# Side-chain replacements in a minibinder for 5-hydroxyisourate hydrolase

The target, a bacterial 5-hydroxyisourate hydrolase: MAGRLTTHVLDTVHGTPASGVAVTLCDQDGNEIASGTTNADGRLDGPILDGDTFLPGRYTLEFGAGDYFRRVGLDLPEPAFLDVVVIAFGIADASSHYHVPLLISPYSYSTYRGS

The starting binder, a helical miniprotein of 89 residues: SNEEIEREARRLITSAAKKLYKFFEGDPEFVRQLKPLFQAVFDKIDAGEFELAAEDLEFIFVLVLLRDVNAYLLVKEEGYRAVQLLNSL

Predicted complex (target, then binder):
Amino acid sequence: MAGRLTTHVLDTVHGTPASGVAVTLCDQDGNEIASGTTNADGRLDGPILDGDTFLPGRYTLEFGAGDYFRRVGLDLPEPAFLDVVVIAFGIADASSHYHVPLLISPYSYSTYRGS
Amino acid sequence: SNEEIEREARRLITSAAKKLYKFFEGDPEFVRQLKPLFQAVFDKIDAGEFELAAEDLEFIFVLVLLRDVNAYLLVKEEGYRAVQLLNSL
Repeated sequence: MAGRLTTHVLDTVHGTPASGVAVTLCDQDGNEIASGTTNADGRLDGPILDGDTFLPGRYTLEFGAGDYFRRVGLDLPEPAFLDVVVIAFGIADASSHYHVPLLISPYSYSTYRGS
Repeated sequence: SNEEIEREARRLITSAAKKLYKFFEGDPEFVRQLKPLFQAVFDKIDAGEFELAAEDLEFIFVLVLLRDVNAYLLVKEEGYRAVQLLNSL
């Protein structure tokens, strides 16, 4: 199977998948390659990148965390401390699955490469 | 066999969940958060979505680690083994 890029977002304040989070994938030049919105499971409805365009390189994922937390009822400062969370990462092997999950709260985030 | 692997994964996940529910019995709100997350893992296993189940399980253990490192250490070997088994299916 060809490689693919997936993500998954958890709201650590509520202990639930983070539904409705805007996710944008950009290349190393800052160009948007793909975007989506997390579903009820905190995932996108498919890989954010796969097929012939899934290539080795340097990328960023951007997550609209501030907008999400305001939408679910938190009263955040303007601008929010973690407004857009940005994860810069590399893809070395275009035949591999890269799963890049994100755990978010208003003042902290954690990411790792999934197994 | 795949049936034996799945049975062992379920056993390990159930064992870990029970240990976490007991560990956090003084924090019932966190237990209420954990239960649906574990249910989602079992629902994905029931549906044959083993990779997604493994990803959900990893999320739970990272959430647990962020809450209390001792709870994580209590279940980490079962958790790691269960993820390995699910990914082998």

The site spans strands and loops of the target. It includes a largely nonpolar patch around L10, L103 and Y112, the charged residues R4, D41 and R43, a turn from T12 to G15, and the chain's end at S115. Helix 3 of the binder makes most of the contacts, and helix 2 adds Q33 and K44.

All structures and binding outcomes here are computed predictions, not measurements. Each design is compared with the current lead, which at first is the starting binder.

## D56Q

D56Q appears to impair predicted binding. In helix 3, the binder's D56 forms a salt bridge with target R43 while lying near the like charge of target D41. Glutamine removes that repulsion but only grazes target H8 and R43, suggesting that the bridge is worth more than the repulsion costs. D56 stays.

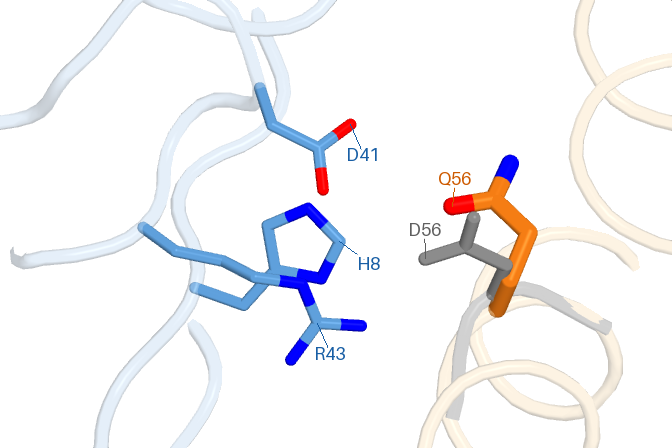
D56Q beside target H8, D41 and R43, with the old side chain in gray, the new one in orange and target residues in blue. In every panel, a dashed line is a polar contact in that particular model; only those that persist from model to model count as bonds in the text.

## E51Q

For E51Q, predicted binding is about flat. The binder's E51, in helix 3, makes a salt bridge with target R4 and a hydrogen bond to target H97. Glutamine hydrogen-bonds to both, so a neutral polar partner seems sufficient here. The current lead keeps E51.

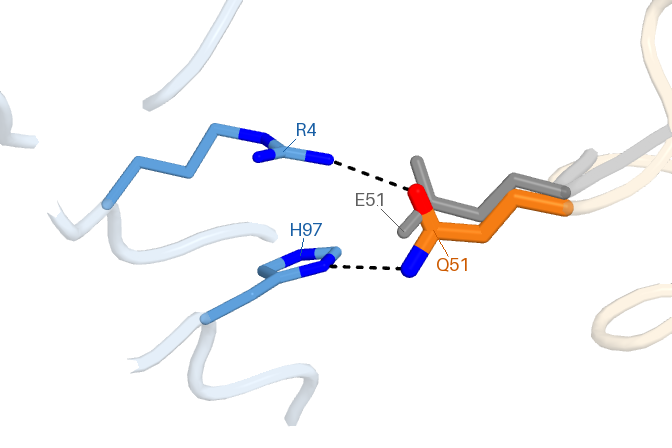
E51Q with target R4 and H97.

## Q33Y

Following Q33Y, the binder is expected to bind far more weakly. Its Q33 reaches from helix 2 to rest against target H14 and G15 and hydrogen-bond to the H14 backbone. The tyrosine design cannot be placed reliably on the target, so a poor fit of the ring against this turn is only a conjecture. Q33 is retained.

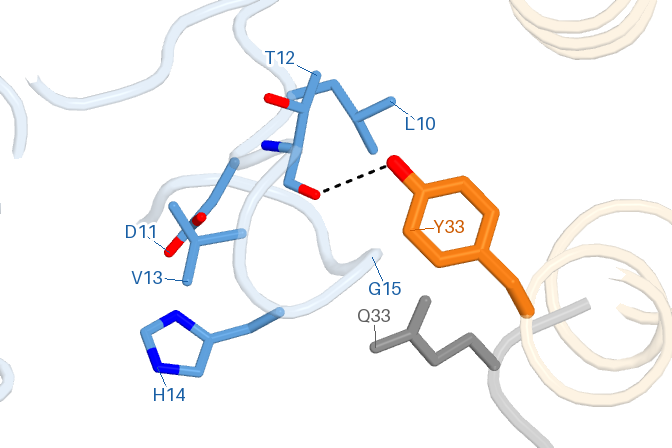
Q33Y with target residues L10 through G15.

## N87I

The verdict on N87I is roughly neutral for modelled binding. In helix 4, the binder's N87 only brushes target S115. Isoleucine sits more fully against that serine, but this peripheral contact seems to add little, and the replacement is not carried forward.

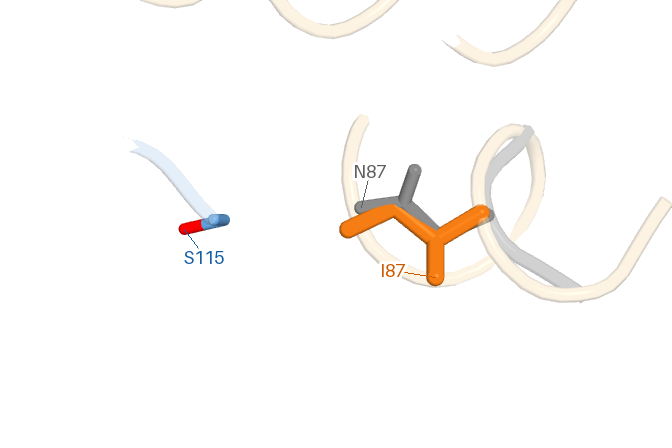
N87I with target S115.

## K44E

After K44E, the binder is predicted to hold the target far more loosely than the current lead does. Its K44, in helix 2, forms a salt bridge with target D41, close to the like charge of target R43. Glutamate finds no stable partner, even in that arginine. Binder L52 also loses its backbone hydrogen bond to target R43, and binder Q33 its packing against target H14. K44 stays.

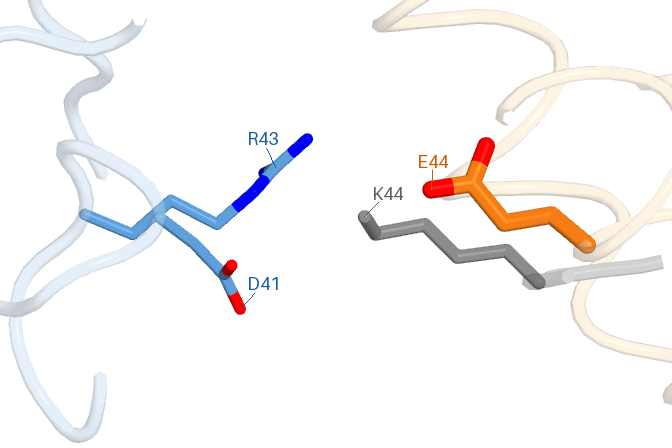
K44E with target D41 and R43.

## E58L

E58L appears to impair computed binding severely. The binder's E58, in helix 3, lies against target S115 and hydrogen-bonds to both its backbone and its side chain. Leucine cannot make these bonds and rests on target Y112 instead, apparently a poor exchange. The design is set aside.

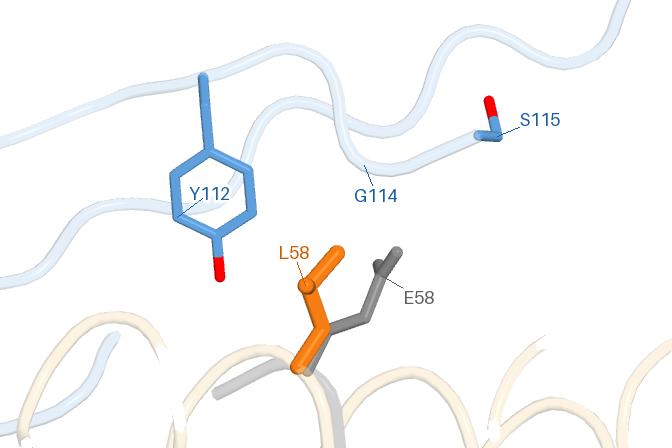
E58L with target Y112, G114 and S115.

## D56K

With D56K, predicted binding is sharply down. Lysine puts a positive charge where the binder's aspartate pairs with target R43. Repulsion from that arginine may outweigh any attraction to target D41, although there is no dependable bound structure to confirm this. The current lead stands.

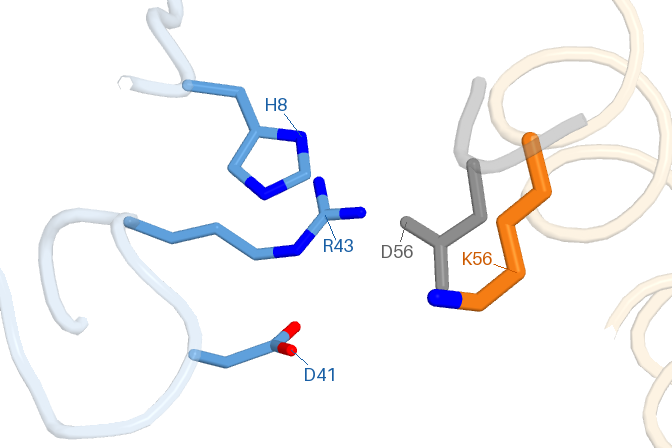
D56K with target H8, D41 and R43.

## E58T

Following E58T, the binder is predicted to bind more weakly. Like leucine, threonine contacts target Y112 and gives up the hydrogen bonds to target S115. It is polar but probably too short to span the gap. The contacts do not explain why it costs less than leucine. E58 is kept.

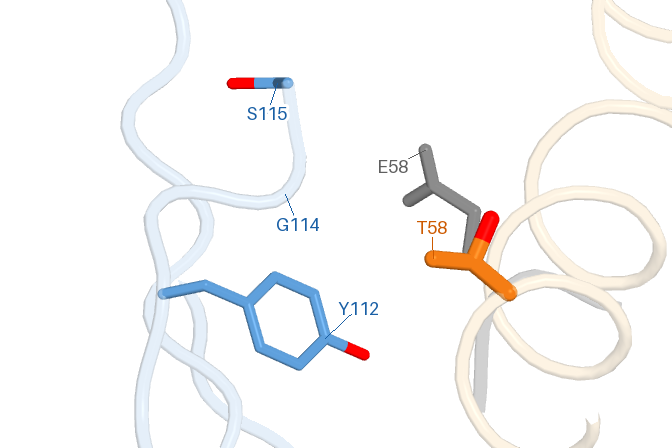
E58T with target Y112, G114 and S115.

## E58Y

E58Y is computed to be strongly destabilizing for binding. A bulky ring replaces the carboxylate that bonds to target S115, and the resulting complex is too uncertain to interpret. Together with leucine and threonine, tyrosine suggests that this position needs glutamate's combination of reach and hydrogen bonding. E58 again stays.

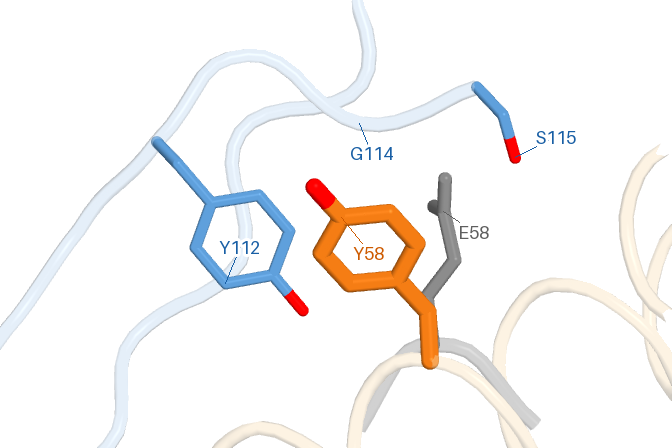
E58Y with target Y112, G114 and S115.

## D56E

After D56E, the modelled hold on the target is looser than the current lead's. Glutamate preserves both the salt bridge with target R43 and the proximity to target D41, while binder K44 no longer lies near target R43. These contacts do not account for the decline, though the longer side chain may fit this cluster of charges less comfortably. D56 is retained.

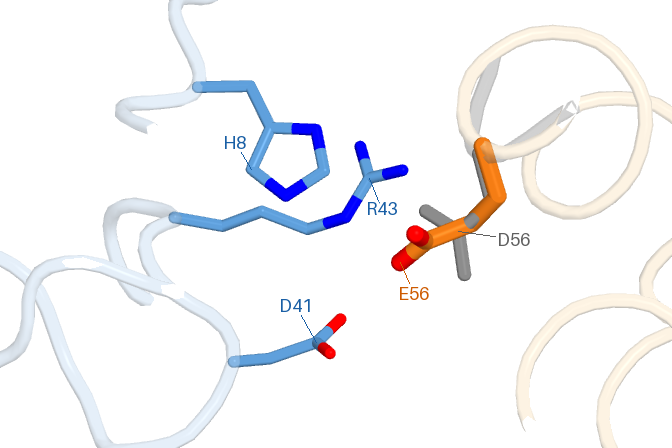
D56E with target H8, D41 and R43.

## K44Q

K44Q appears to weaken predicted binding greatly. Glutamine loses the salt bridge with target D41 and makes no lasting contact of its own, and the backbone bond from binder L52 to target R43 disappears again. Since a neutral residue also fares badly, glutamate's negative charge is unlikely to be the whole explanation for K44E. The lysine stays.

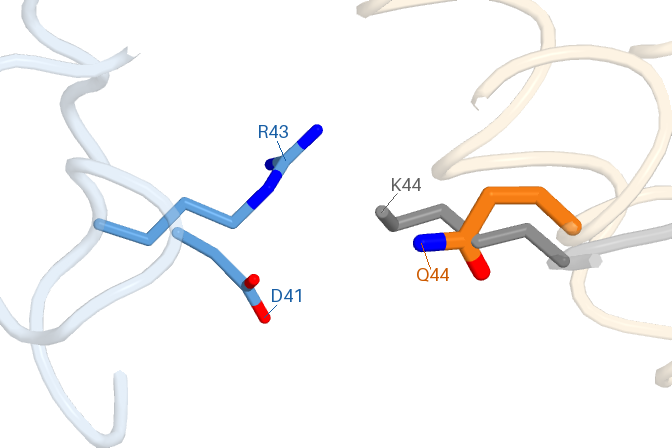
K44Q with target D41 and R43.

## K44S

For K44S, computed binding is far down. The short serine has no persistent contact with the target, and both the bridge to target D41 and binder L52's bond to target R43 are lost. The shared pattern suggests that lysine helps hold this part of the interface in register. The current lead is unchanged.

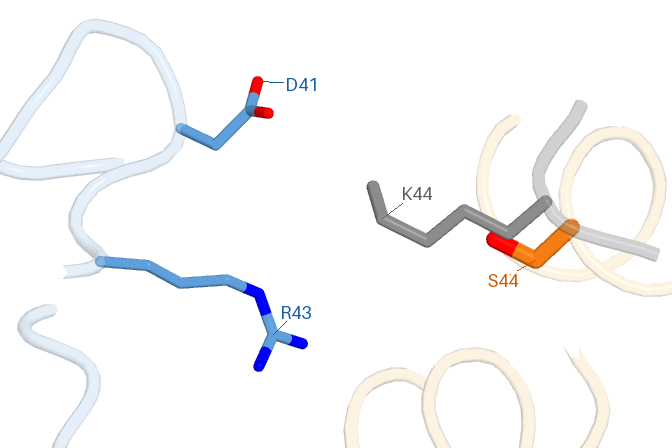
K44S with target D41 and R43.

## F59I

Following F59I, the binder is expected to bind far more strongly. In helix 3, its F59 covers target H8, V9, L10, P101 and L103. Isoleucine keeps to target H8, L10 and L103, so broader contact is not the explanation. A smaller, branched hydrophobic side chain may let the helix settle better against the strands. This design becomes the current lead.

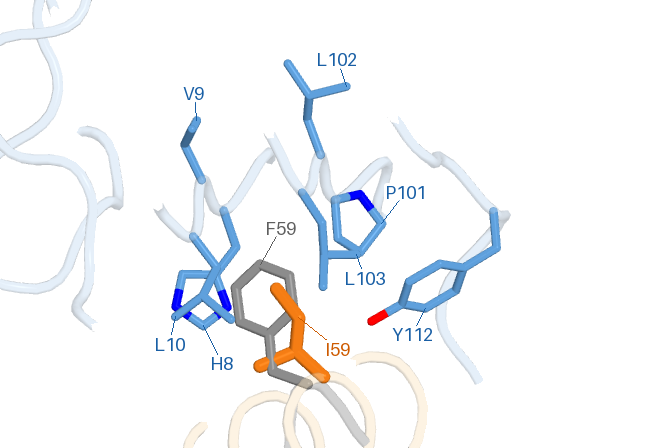
F59I with target H8, V9, L10, P101, L102, L103 and Y112.

## Q33L

The prediction for Q33L is a large destabilization of binding. In the current lead, Q33 lies against target H14 and G15 and hydrogen-bonds to the backbone of target V13. Leucine retains only the G15 contact, and binder L63 loses touch with target L10. An amide probably suits the exposed backbone of this turn better than a hydrocarbon does. Q33 stays.

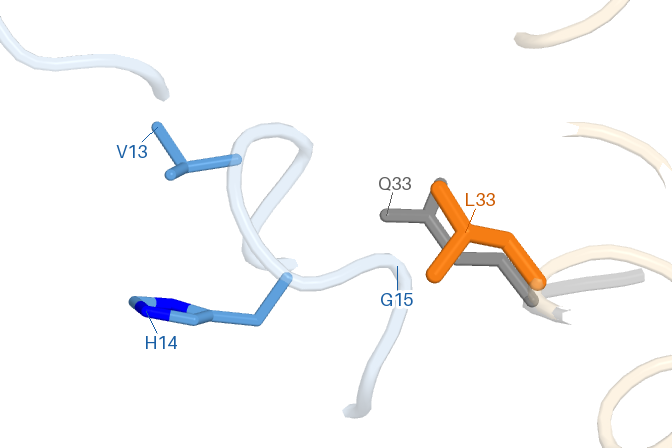
Q33L with target V13, H14 and G15.

## D56M

After D56M, the binder is predicted to grip the target much more loosely than the current lead does. Methionine has no charge with which to replace aspartate's bridge to target R43. That loss plausibly contributes, but the design yields no trustworthy bound arrangement to inspect. D56 is kept.

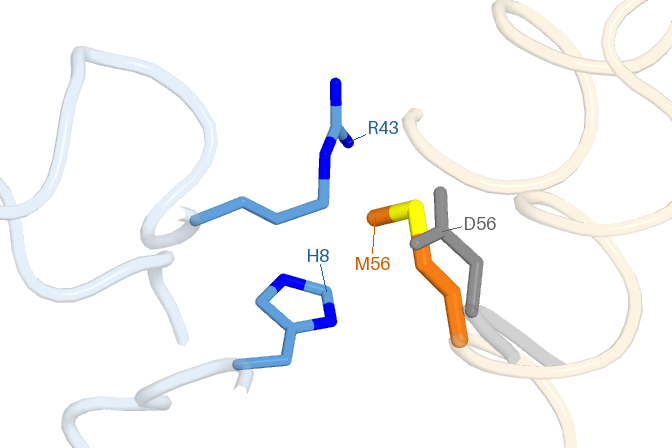
D56M with target H8 and R43.

## L63Y

L63Y appears to improve predicted binding. The binder's L63, in helix 3, rests against target L10 and T12. Tyrosine keeps those contacts, extends to target G15 and hydrogen-bonds to the backbone of target T12. It probably suits this boundary because its ring covers nonpolar surface while its hydroxyl meets the polar loop. The replacement is carried forward.

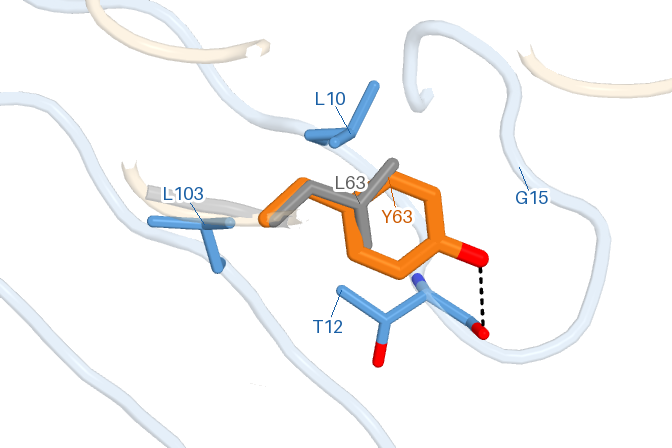
L63Y with target L10, T12, G15 and L103.

## F59I/L63Y

The best design overall is F59I/L63Y. It is predicted to bind far better than the starting binder, and its interface is modelled with confidence.

Its sequence: SNEEIEREARRLITSAAKKLYKFFEGDPEFVRQLKPLFQAVFDKIDAGEFELAAEDLEIIFVYVLLRDVNAYLLVKEEGYRAVQLLNSL

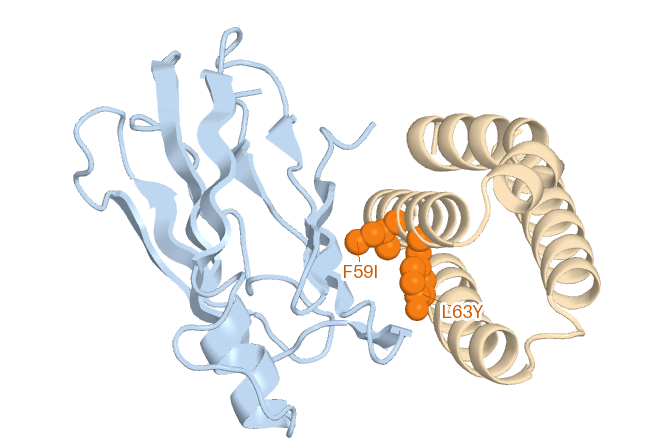
The whole F59I/L63Y complex, with the target in pale blue, the binder in pale orange and the replaced side chains as orange spheres.

## What the target asks of a binder

The predictions favor a hydrophobic center on helix 3, with isoleucine preferred to phenylalanine at binder position 59, over target H8, L10 and L103. At position 63 they favor tyrosine, which combines packing with a bond to the target's T12 backbone. In the best design, the backbone of binder I59 also bonds to target Y112. Binder V62 lies against target L103 and Y112, and binder L66 against target S110, though neither position is varied here.

Around this center, the predictions favor closely matched polar partners: lysine at 44 for target D41, aspartate at 56 for target R43, and glutamate at 58 for target S115. Glutamine is preferred at 33, against target H14 and G15, although its hydrogen bond is absent from the best design and shape may matter as much. Binder position 51 accepts either glutamate or glutamine.

The changes to avoid, on these predictions, are removing or reversing the charge at binder positions 44 and 56, lengthening D56 even with its charge intact, putting leucine or tyrosine at 33 or 58, and shortening E58 to threonine.